# Fitting a nanobody to a RimI-like acetylase

A surface that mixes charged side chains with nonpolar patches poses a chemical problem: a binder must cover the greasy parts without leaving buried polar groups unpaired. Here that surface belongs to the ribosomal protein S18 acetylase RimI-like enzyme from Micrococcales, and the binder is a 118-residue nanobody.

Target sequence: MQIRRVDEDDWPLVQDVRLRALRDAPQAFGSTIARESGFKESHWRMRVRSTPTWVALDDSGAPQGMVSLVLEPGSPADDRHVVALWVAPDRRRRGTAWALLDVVARAAAADGARTVSLWVVDDNAAAIDLYVRAGFQRTGERQPLPRDPDRTEERYVRTVAETPQATGT

Starting nanobody: QVQLQESGGGLVQAGGSLRLSCTTSGFTSDDYYLSWFRQAPGEEREFVGRILRGTGITRYADSVKGRFTISRDNAKNTFYLQMNSLKTEDTAVYYCAAFDSYDGFQYWGQGTQVTVSS

Predicted complex (target, then binder):
Amino acid sequence: MQIRRVDEDDWPLVQDVRLRALRDAPQAFGSTIARESGFKESHWRMRVRSTPTWVALDDSGAPQGMVSLVLEPGSPADDRHVVALWVAPDRRRRGTAWALLDVVARAAAADGARTVSLWVVDDNAAAIDLYVRAGFQRTGERQPLPRDPDRTEERYVRTVAETPQATGT
Amino acid sequence: QVQLQESGGGLVQAGGSLRLSCTTSGFTSDDYYLSWFRQAPGEEREFVGRILRGTGITRYADSVKGRFTISRDNAKNTFYLQMNSLKTEDTAVYYCAAFDSYDGFQYWGQGTQVTVSS
């Protein structure tokens, strides 16, 4: 499995994995497959251009997971926020989510960030277990889920090490 | 596509009040942070505050807490920044913004100048 930071020319990979994620877990996203199925190439290129995104590729080059980094309003300037984390169902518990989280943590550190953050719904025990094992810690900051106010999400934070890798081999 | 337009900027005396408006369009859900940011000359853009479009829950930067209030009127697709007890250090270009909390996509307004004179 290979993880790649995508550029605009990779927009078909992002479209493929994004529409599959929306079909697989429609309640996990603030958008719908009906809305995004109609998006043109220019929209997908603009999304990739404006939002750092990584995809996990299988041996055939097919995308099987994704993750993005953004700046969350109201977070410290040295934080990067993880959004759009998704892994295909048949690839879960095989380390794909861990690899995606590791890549974005390293990218955040290389960009000068000290932390990465995310929100997770309290009743998602599998995701919480993954994030805790990946070095995220609960912050106690909680808010109602806007789409489902009976559910609560909590913000988790991971400190990223400032250990630049020597790239001169 | 989400669009935002600020209005209400201008010149105001220290200790005075000013209300900014942000007219919005193109929201597909209630899962947006509606935010105000500001940028003084030669400085980085600074978070001022936000309101969750769906719940009305607010958060403010410490520098403005107690003086500034964010509100929204979803029926008019507008949210507001009420600025009271203004100080000269509040002088900046103020931007409204919308952040899709699930997709991570951020939309910006064009900015409006606020100048606080002594």
């Amino acid at each position: 499995m290979q993880i790649r930071r995508v550029d605009e020319d990779d927009w078909p990979l992002v479209q493929d994995v994004r529409l599959r994620a929306l079909r697989d877990a429609p309640q996990a996203f603030g958008s719908t497959i009906a809305r995004e199925s109609g998006f043109k190439e220019s929209h997908w290129r603009m999304r990739v251009r404006s939002t750092p995104t990584w995809v996990a590729l299988d041996d055939s080059g097919a995308p099987q997971g994704m993750v993005s980094l953004v700046l969350e309003p109201g977070s410290p300037a040295d934080d990067r926020h993880v959004v759009a984390l998704w892994v295909a169902p048949d690839r879960r518990r095989r380390g794909t989510a861990w690899a995606l989280l590791d890549v974005v943590a390293r990218a955040a550190a290389a960009d000068g960030a000290r932390t990465v953050s995310l929100w997770v719904v309290d009743d998602n025990a599998a995701a919480i277990d993954l994030y805790v094992r990946a070095g995220f810690q609960r912050t106690g900051e909680r808010q109602p889920l806007p789409r489902d106010p009976d559910r609560t999400e909590e913000r988790y934070v991971r400190t990223v090490a400032e250990t630049p890798q020597a790239t001169g081999t | 596509q989400v669009q935002l337009q600020e209005s209400g900027g201008g010149l105001v005396q220290a200790g005075g009040s000013l209300r900014l408006s942000c007219t919005t369009s193109g929201f597909t859900s209630d899962d947006y942070y509606l935010s105000w940011f500001r940028q003084a000359p030669g400085e980085e853009r600074e978070f001022v505050g936000r309101i969750l479009r769906g719940t009305g829950i607010t958060r403010y930067a410490d520098s403005v807490k107690g003086r500034f209030t964010i509100s929204r009127d979803n029926a008019k697709n507008t949210f507001y920044l009420q600025m009271n007890s203004l100080k000269t250090e509040d002088t900046a270009v103020y931007y409204c913004a919308a952040f899709d909390s699930y997709d991570g996509f951020q939309y910006w307004g064009q900015g409006t100048q606020v100048t606080v004179s002594s």

Every structure and effect on binding described here comes from computation, not experiment. Numbering runs sequentially along each chain rather than by an antibody scheme. Each round compares a mutation with the running best, and only improvements carry forward.

## CDR1 and CDR3 against the nonpolar patches

Round 1. Binder Ser35, in CDR1, only grazes target Pro73. Does predicted binding rise after mutating serine 35 to methionine?

Prediction: No, it falls sharply. The nanobody can no longer be placed on the target with confidence, so there are no contacts to interpret. Methionine may be too large for this position.

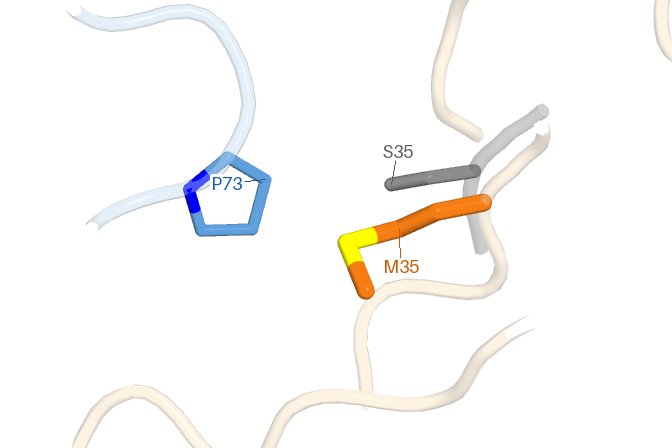
Serine 35 to methionine, with the old side chain in gray, the new one in orange and target Pro73 in blue. These views use one predicted model apiece and draw its polar contacts as dashes; the text goes by what most predictions agree on, which may be fewer bonds.

Round 2. Binder Tyr102, in CDR3, rests against target Phe29. Does changing tyrosine 102 to leucine reduce the modelled affinity?

Prediction: No, it raises it, and this variant becomes the running best. Leucine keeps target Phe29 and adds Gly30 and Arg147, while binder Thr28 gains a hydrogen bond to the target's Gly30 backbone. A compact aliphatic group probably fits here better than a long phenol.

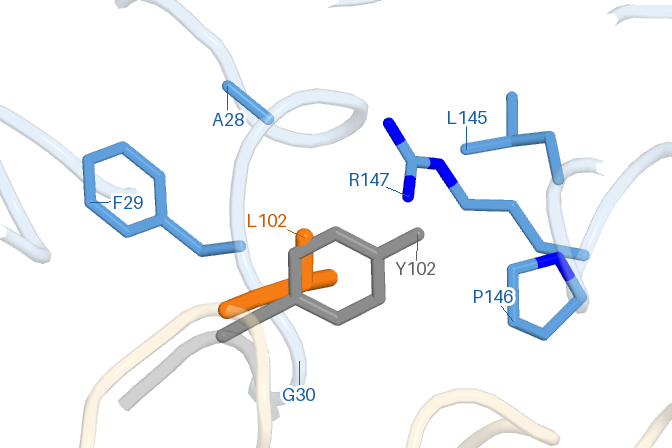
Tyrosine 102 to leucine, near target Phe29, Gly30 and Arg147.

Round 3. Binder Phe105, in CDR3, lies against target Arg47. If you change phenylalanine 105 to leucine, does computed binding go down?

Prediction: No, it holds about steady, and phenylalanine stays. Leucine meets the same arginine, suggesting that this contact does not need a ring.

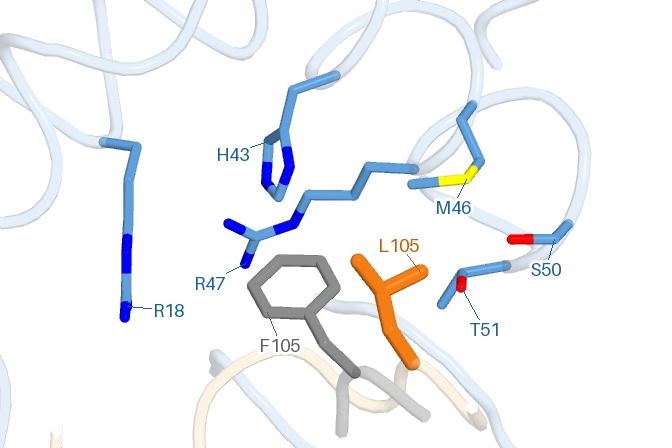
Phenylalanine 105 to leucine, near target Met46, Arg47 and Ser50.

Round 4. Binder Asp100, in CDR3, has no consistent partner on the target. What would you expect from mutating aspartate 100 to methionine?

Prediction: Expect much weaker binding. No reliable bound arrangement emerges, and direct contacts do not explain the loss. The aspartate may help maintain the loop's shape.

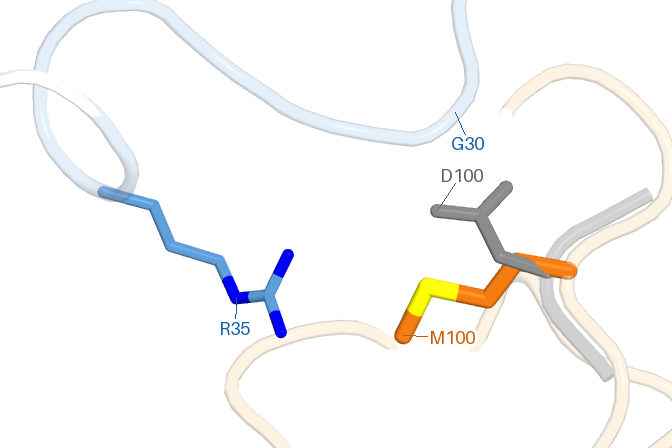
Aspartate 100 to methionine, with target Gly30 and Arg35.

Round 5. Binder Gly104, in CDR3, lightly brushes target Thr51, Val70 and Val83. Is changing glycine 104 to leucine likely to harm binding?

Prediction: Yes, it is likely very harmful. The nanobody shifts, setting leucine against target Val70, Glu72, Pro73 and His81. New contacts appear elsewhere, including a salt bridge from binder Asp100 to target Arg35, but binder Tyr33 and Thr28 lose their hydrogen bonds to target Glu72 and Gly30, respectively. The original fit seems to leave little room for a side chain.

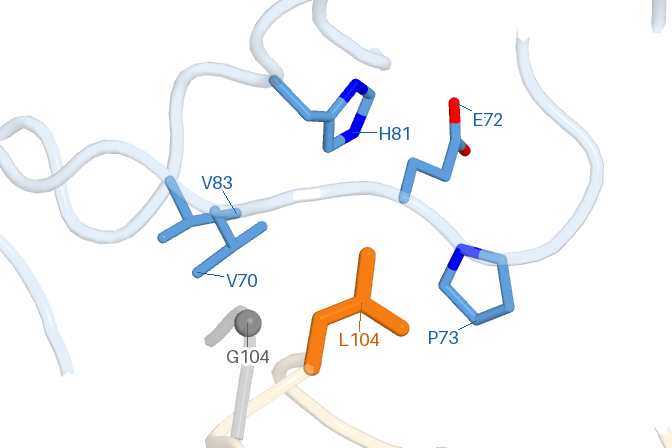
Glycine 104 to leucine, near target Val70, Glu72, Pro73 and His81.

## CDR1 and the target's loops

Round 6. Binder Ser35 still makes only glancing contact with target Pro73. Does predicted binding rise after mutating serine 35 to leucine?

Prediction: No, it falls steeply. Leucine presses against target Pro73, but binder Tyr33 loses its own contact with that proline. Together with the methionine result, this suggests a need for serine's small size or its hydroxyl.

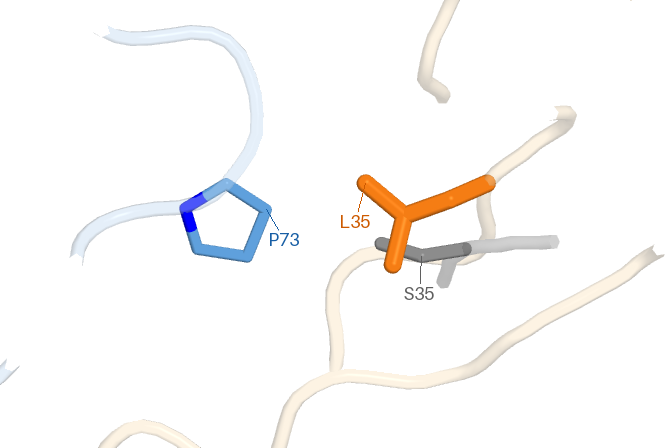
Serine 35 to leucine, beside target Pro73.

Round 7. Binder Asp31, in CDR1, sits against target Arg147 and forms a salt bridge with it. Does changing aspartate 31 to phenylalanine reduce the modelled affinity?

Prediction: Yes, it reduces it. The ring meets target Gly30 and Pro146 instead, and binder Thr28 loses its hydrogen bond to that glycine's backbone. The new packing apparently fails to repay the lost polar interactions.

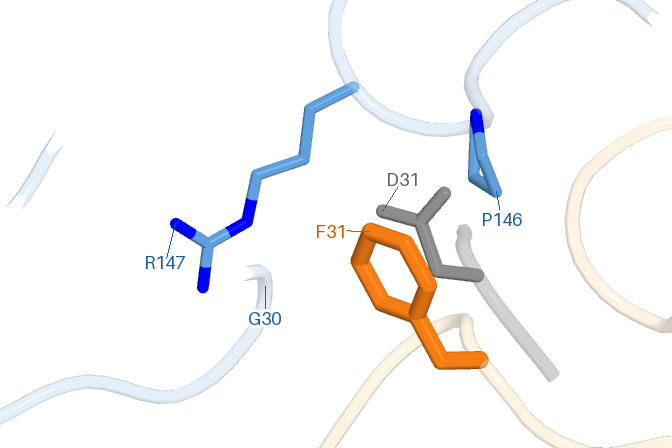
Aspartate 31 to phenylalanine, with target Gly30, Pro146 and Arg147.

Round 8. Binder Tyr33, in CDR1, hydrogen-bonds to target Glu72 and Trp119 and lies against Glu72 and Pro73. If you change tyrosine 33 to isoleucine, does computed binding go down?

Prediction: Yes, it drops a long way. Isoleucine retains only target Pro73. Binder Asp31 stops packing against target Arg147, and binder Arg50 loses its hydrogen bond to the Pro73 backbone, although binder Tyr107 gains one to target Arg35. A short, branched chain probably cannot replace the ring's reach and shape.

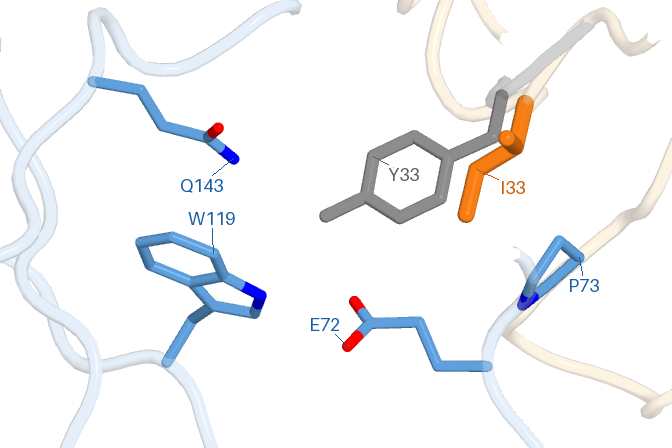
Tyrosine 33 to isoleucine, with target Glu72, Pro73, Trp119 and Gln143.

## Polar side chains in CDR3

Round 9. Binder Gln106 just reaches target Pro73. What would you expect from mutating glutamine 106 to alanine?

Prediction: Expect far weaker binding. Alanine makes no lasting target contact, binder Tyr33 loses its hold on target Glu72, and binder Thr28 loses its hydrogen bond to target Gly30. These indirect effects suggest that glutamine helps position the binding loops.

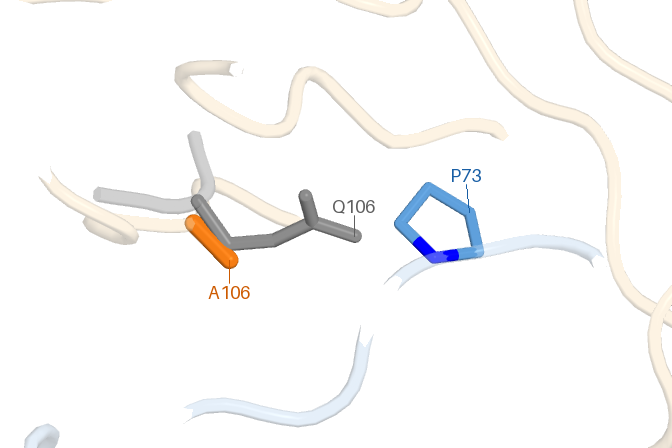
Glutamine 106 to alanine, with target Pro73.

Round 10. Binder Gln106 remains at the edge of target Pro73. Is changing glutamine 106 to leucine likely to harm binding?

Prediction: Yes, it is likely harmful, though less so than alanine. Leucine also skims the proline. Binder Thr28 trades its hydrogen bond to target Gly30 for one to target Arg35, which also pairs with binder Asp100. Binder Asp31 and Asp103 lose their salt bridges to target Arg147 and Arg18, respectively. Bulk may supply part of glutamine's role, and the amide the rest.

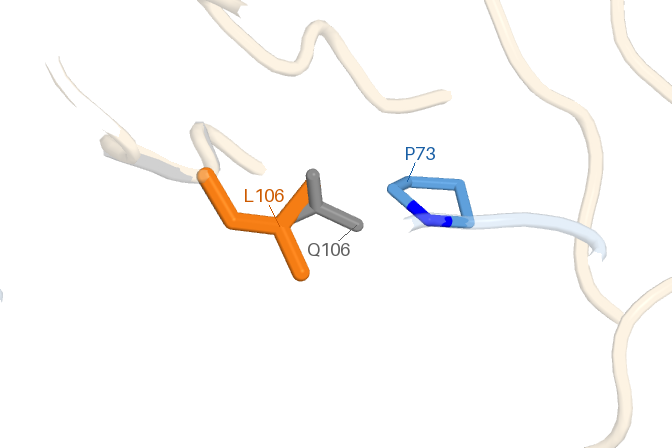
Glutamine 106 to leucine near target Pro73, with the old binder superimposed on the new pose.

Round 11. Binder Ser101 makes faint contact with target Val83. Does predicted binding rise after mutating serine 101 to arginine?

Prediction: Yes, it rises, and Arg101 joins Leu102 in the running best. Arginine forms a salt bridge with target Glu153, a carboxylate that serine did not reach. This pairing probably outweighs what binder Tyr33 gives up: its hydrogen bond to target Glu72 and its contact with Pro73.

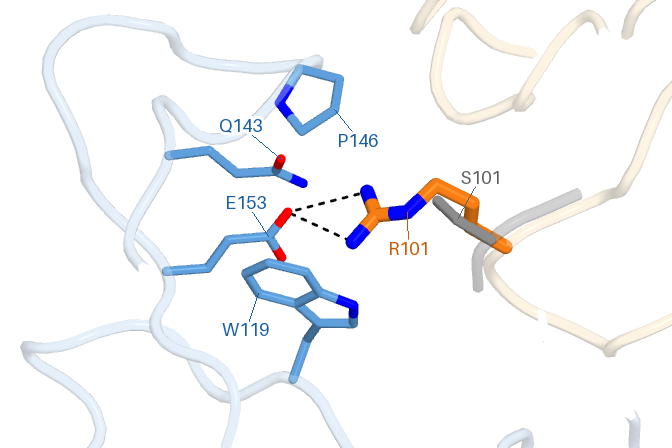
Serine 101 to arginine, with target Trp119, Gln143, Pro146 and Glu153.

## CDR1 beside target Gly30 and Glu72

Round 12. Binder Ser29 scarcely meets target Gly30. Does changing serine 29 to threonine reduce the modelled affinity?

Prediction: No, it leaves it roughly as is, and serine stays. Threonine sits more snugly against the glycine, but one extra methyl group seems to add little.

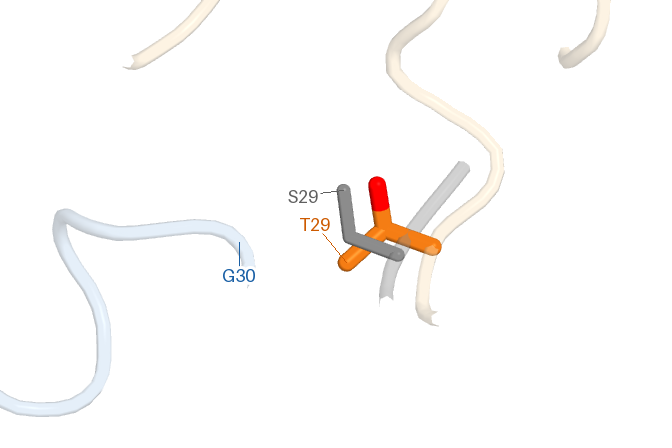
Serine 29 to threonine, beside target Gly30.

Round 13. Binder Tyr33 now simply leans on target Glu72. If you change tyrosine 33 to lysine, does computed binding go down?

Prediction: Yes, it drops sharply, even though lysine forms a salt bridge with that glutamate and binder Leu102 gains contact with target Ser31. Binder Arg50 and Arg59 lose hydrogen bonds to the target backbone at Pro73 and Gly74, and binder Leu52 leaves target Pro146. As with isoleucine, removing the ring appears to unsettle surrounding contacts.

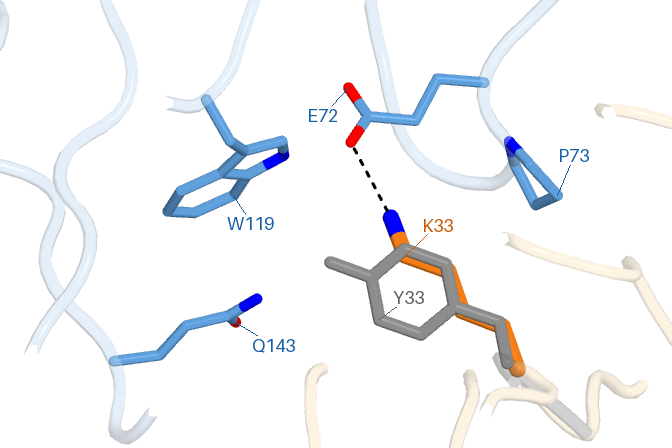
Tyrosine 33 to lysine, with target Glu72, Pro73, Trp119 and Gln143.

## CDR3 against the target's helices

Round 14. Binder Leu102 nestles against target Phe29 and shares a backbone-to-backbone hydrogen bond with target Ala84. What would you expect from mutating leucine 102 to isoleucine?

Prediction: Expect roughly unchanged binding, so leucine stays. Isoleucine preserves both interactions and also touches target Arg147. Size and nonpolar character seem to matter more than where the chain branches.

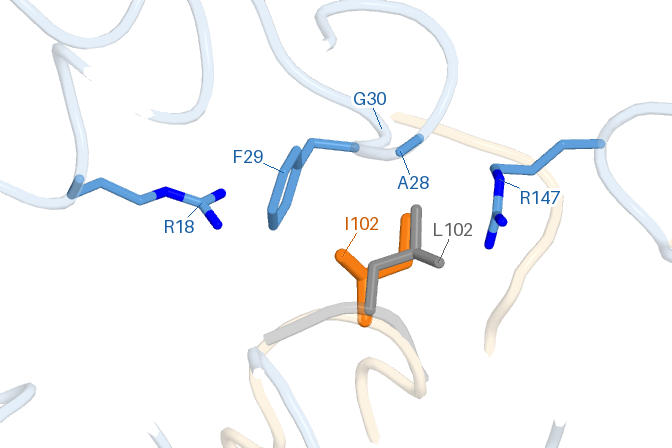
Leucine 102 to isoleucine, near target Phe29, Gly30 and Arg147.

Round 15. Binder Phe105 now covers target Met46, Arg47 and Ser50. Is changing phenylalanine 105 to arginine likely to harm binding?

Prediction: No, it is likely neutral, and the running best stands. Arginine still contacts target Met46 and Arg47, perhaps through its hydrocarbon stem. This fits the earlier tolerance for leucine.

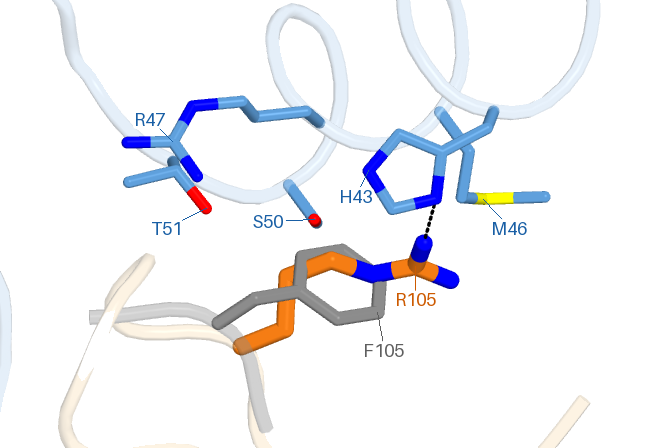
Phenylalanine 105 to arginine, near target Met46, Arg47 and Ser50.

## The whole interface

The best design overall carries two mutations, tyrosine 102 to leucine and serine 101 to arginine. It ranks far above the start in predicted binding, and its interface is modelled with confidence.

Final nanobody: QVQLQESGGGLVQAGGSLRLSCTTSGFTSDDYYLSWFRQAPGEEREFVGRILRGTGITRYADSVKGRFTISRDNAKNTFYLQMNSLKTEDTAVYYCAAFDRLDGFQYWGQGTQVTVSS

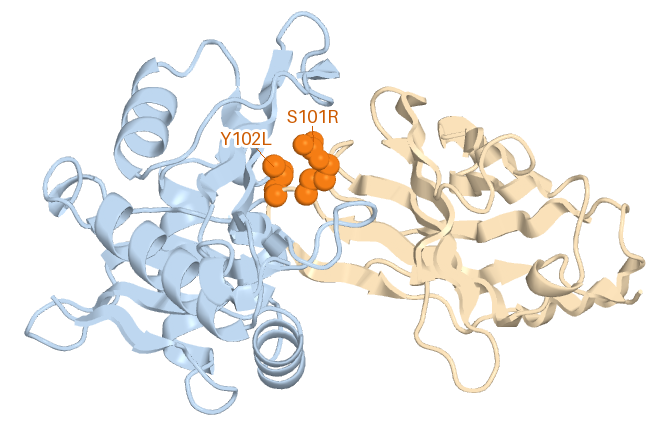
The final complex, with the target in pale blue, the binder in pale orange and side chains that differ from the start as orange spheres.

In CDR3, the predictions favor arginine at binder position 101 to pair with target Glu153, and leucine or isoleucine at 102 against target Phe29. Binder Asp103 pairs with target Arg18 and Arg47, and binder Phe99 covers target Val70 and Pro73, though neither position is varied here. Binder position 105 accepts phenylalanine, leucine or arginine.

In CDR1, they favor tyrosine at 33 beside target Glu72, and aspartate over phenylalanine at 31. Binder Thr28, Arg50 and Arg59 hydrogen-bond to the target backbone, and losing such bonds often accompanies weaker predicted binding.

The predictions disfavor bulky nonpolar replacements for binder Ser35, Asp100 and Gly104, and alanine or leucine in place of Gln106, although all four hardly touch the target. They reward a new contact only when most of the surrounding interface survives it.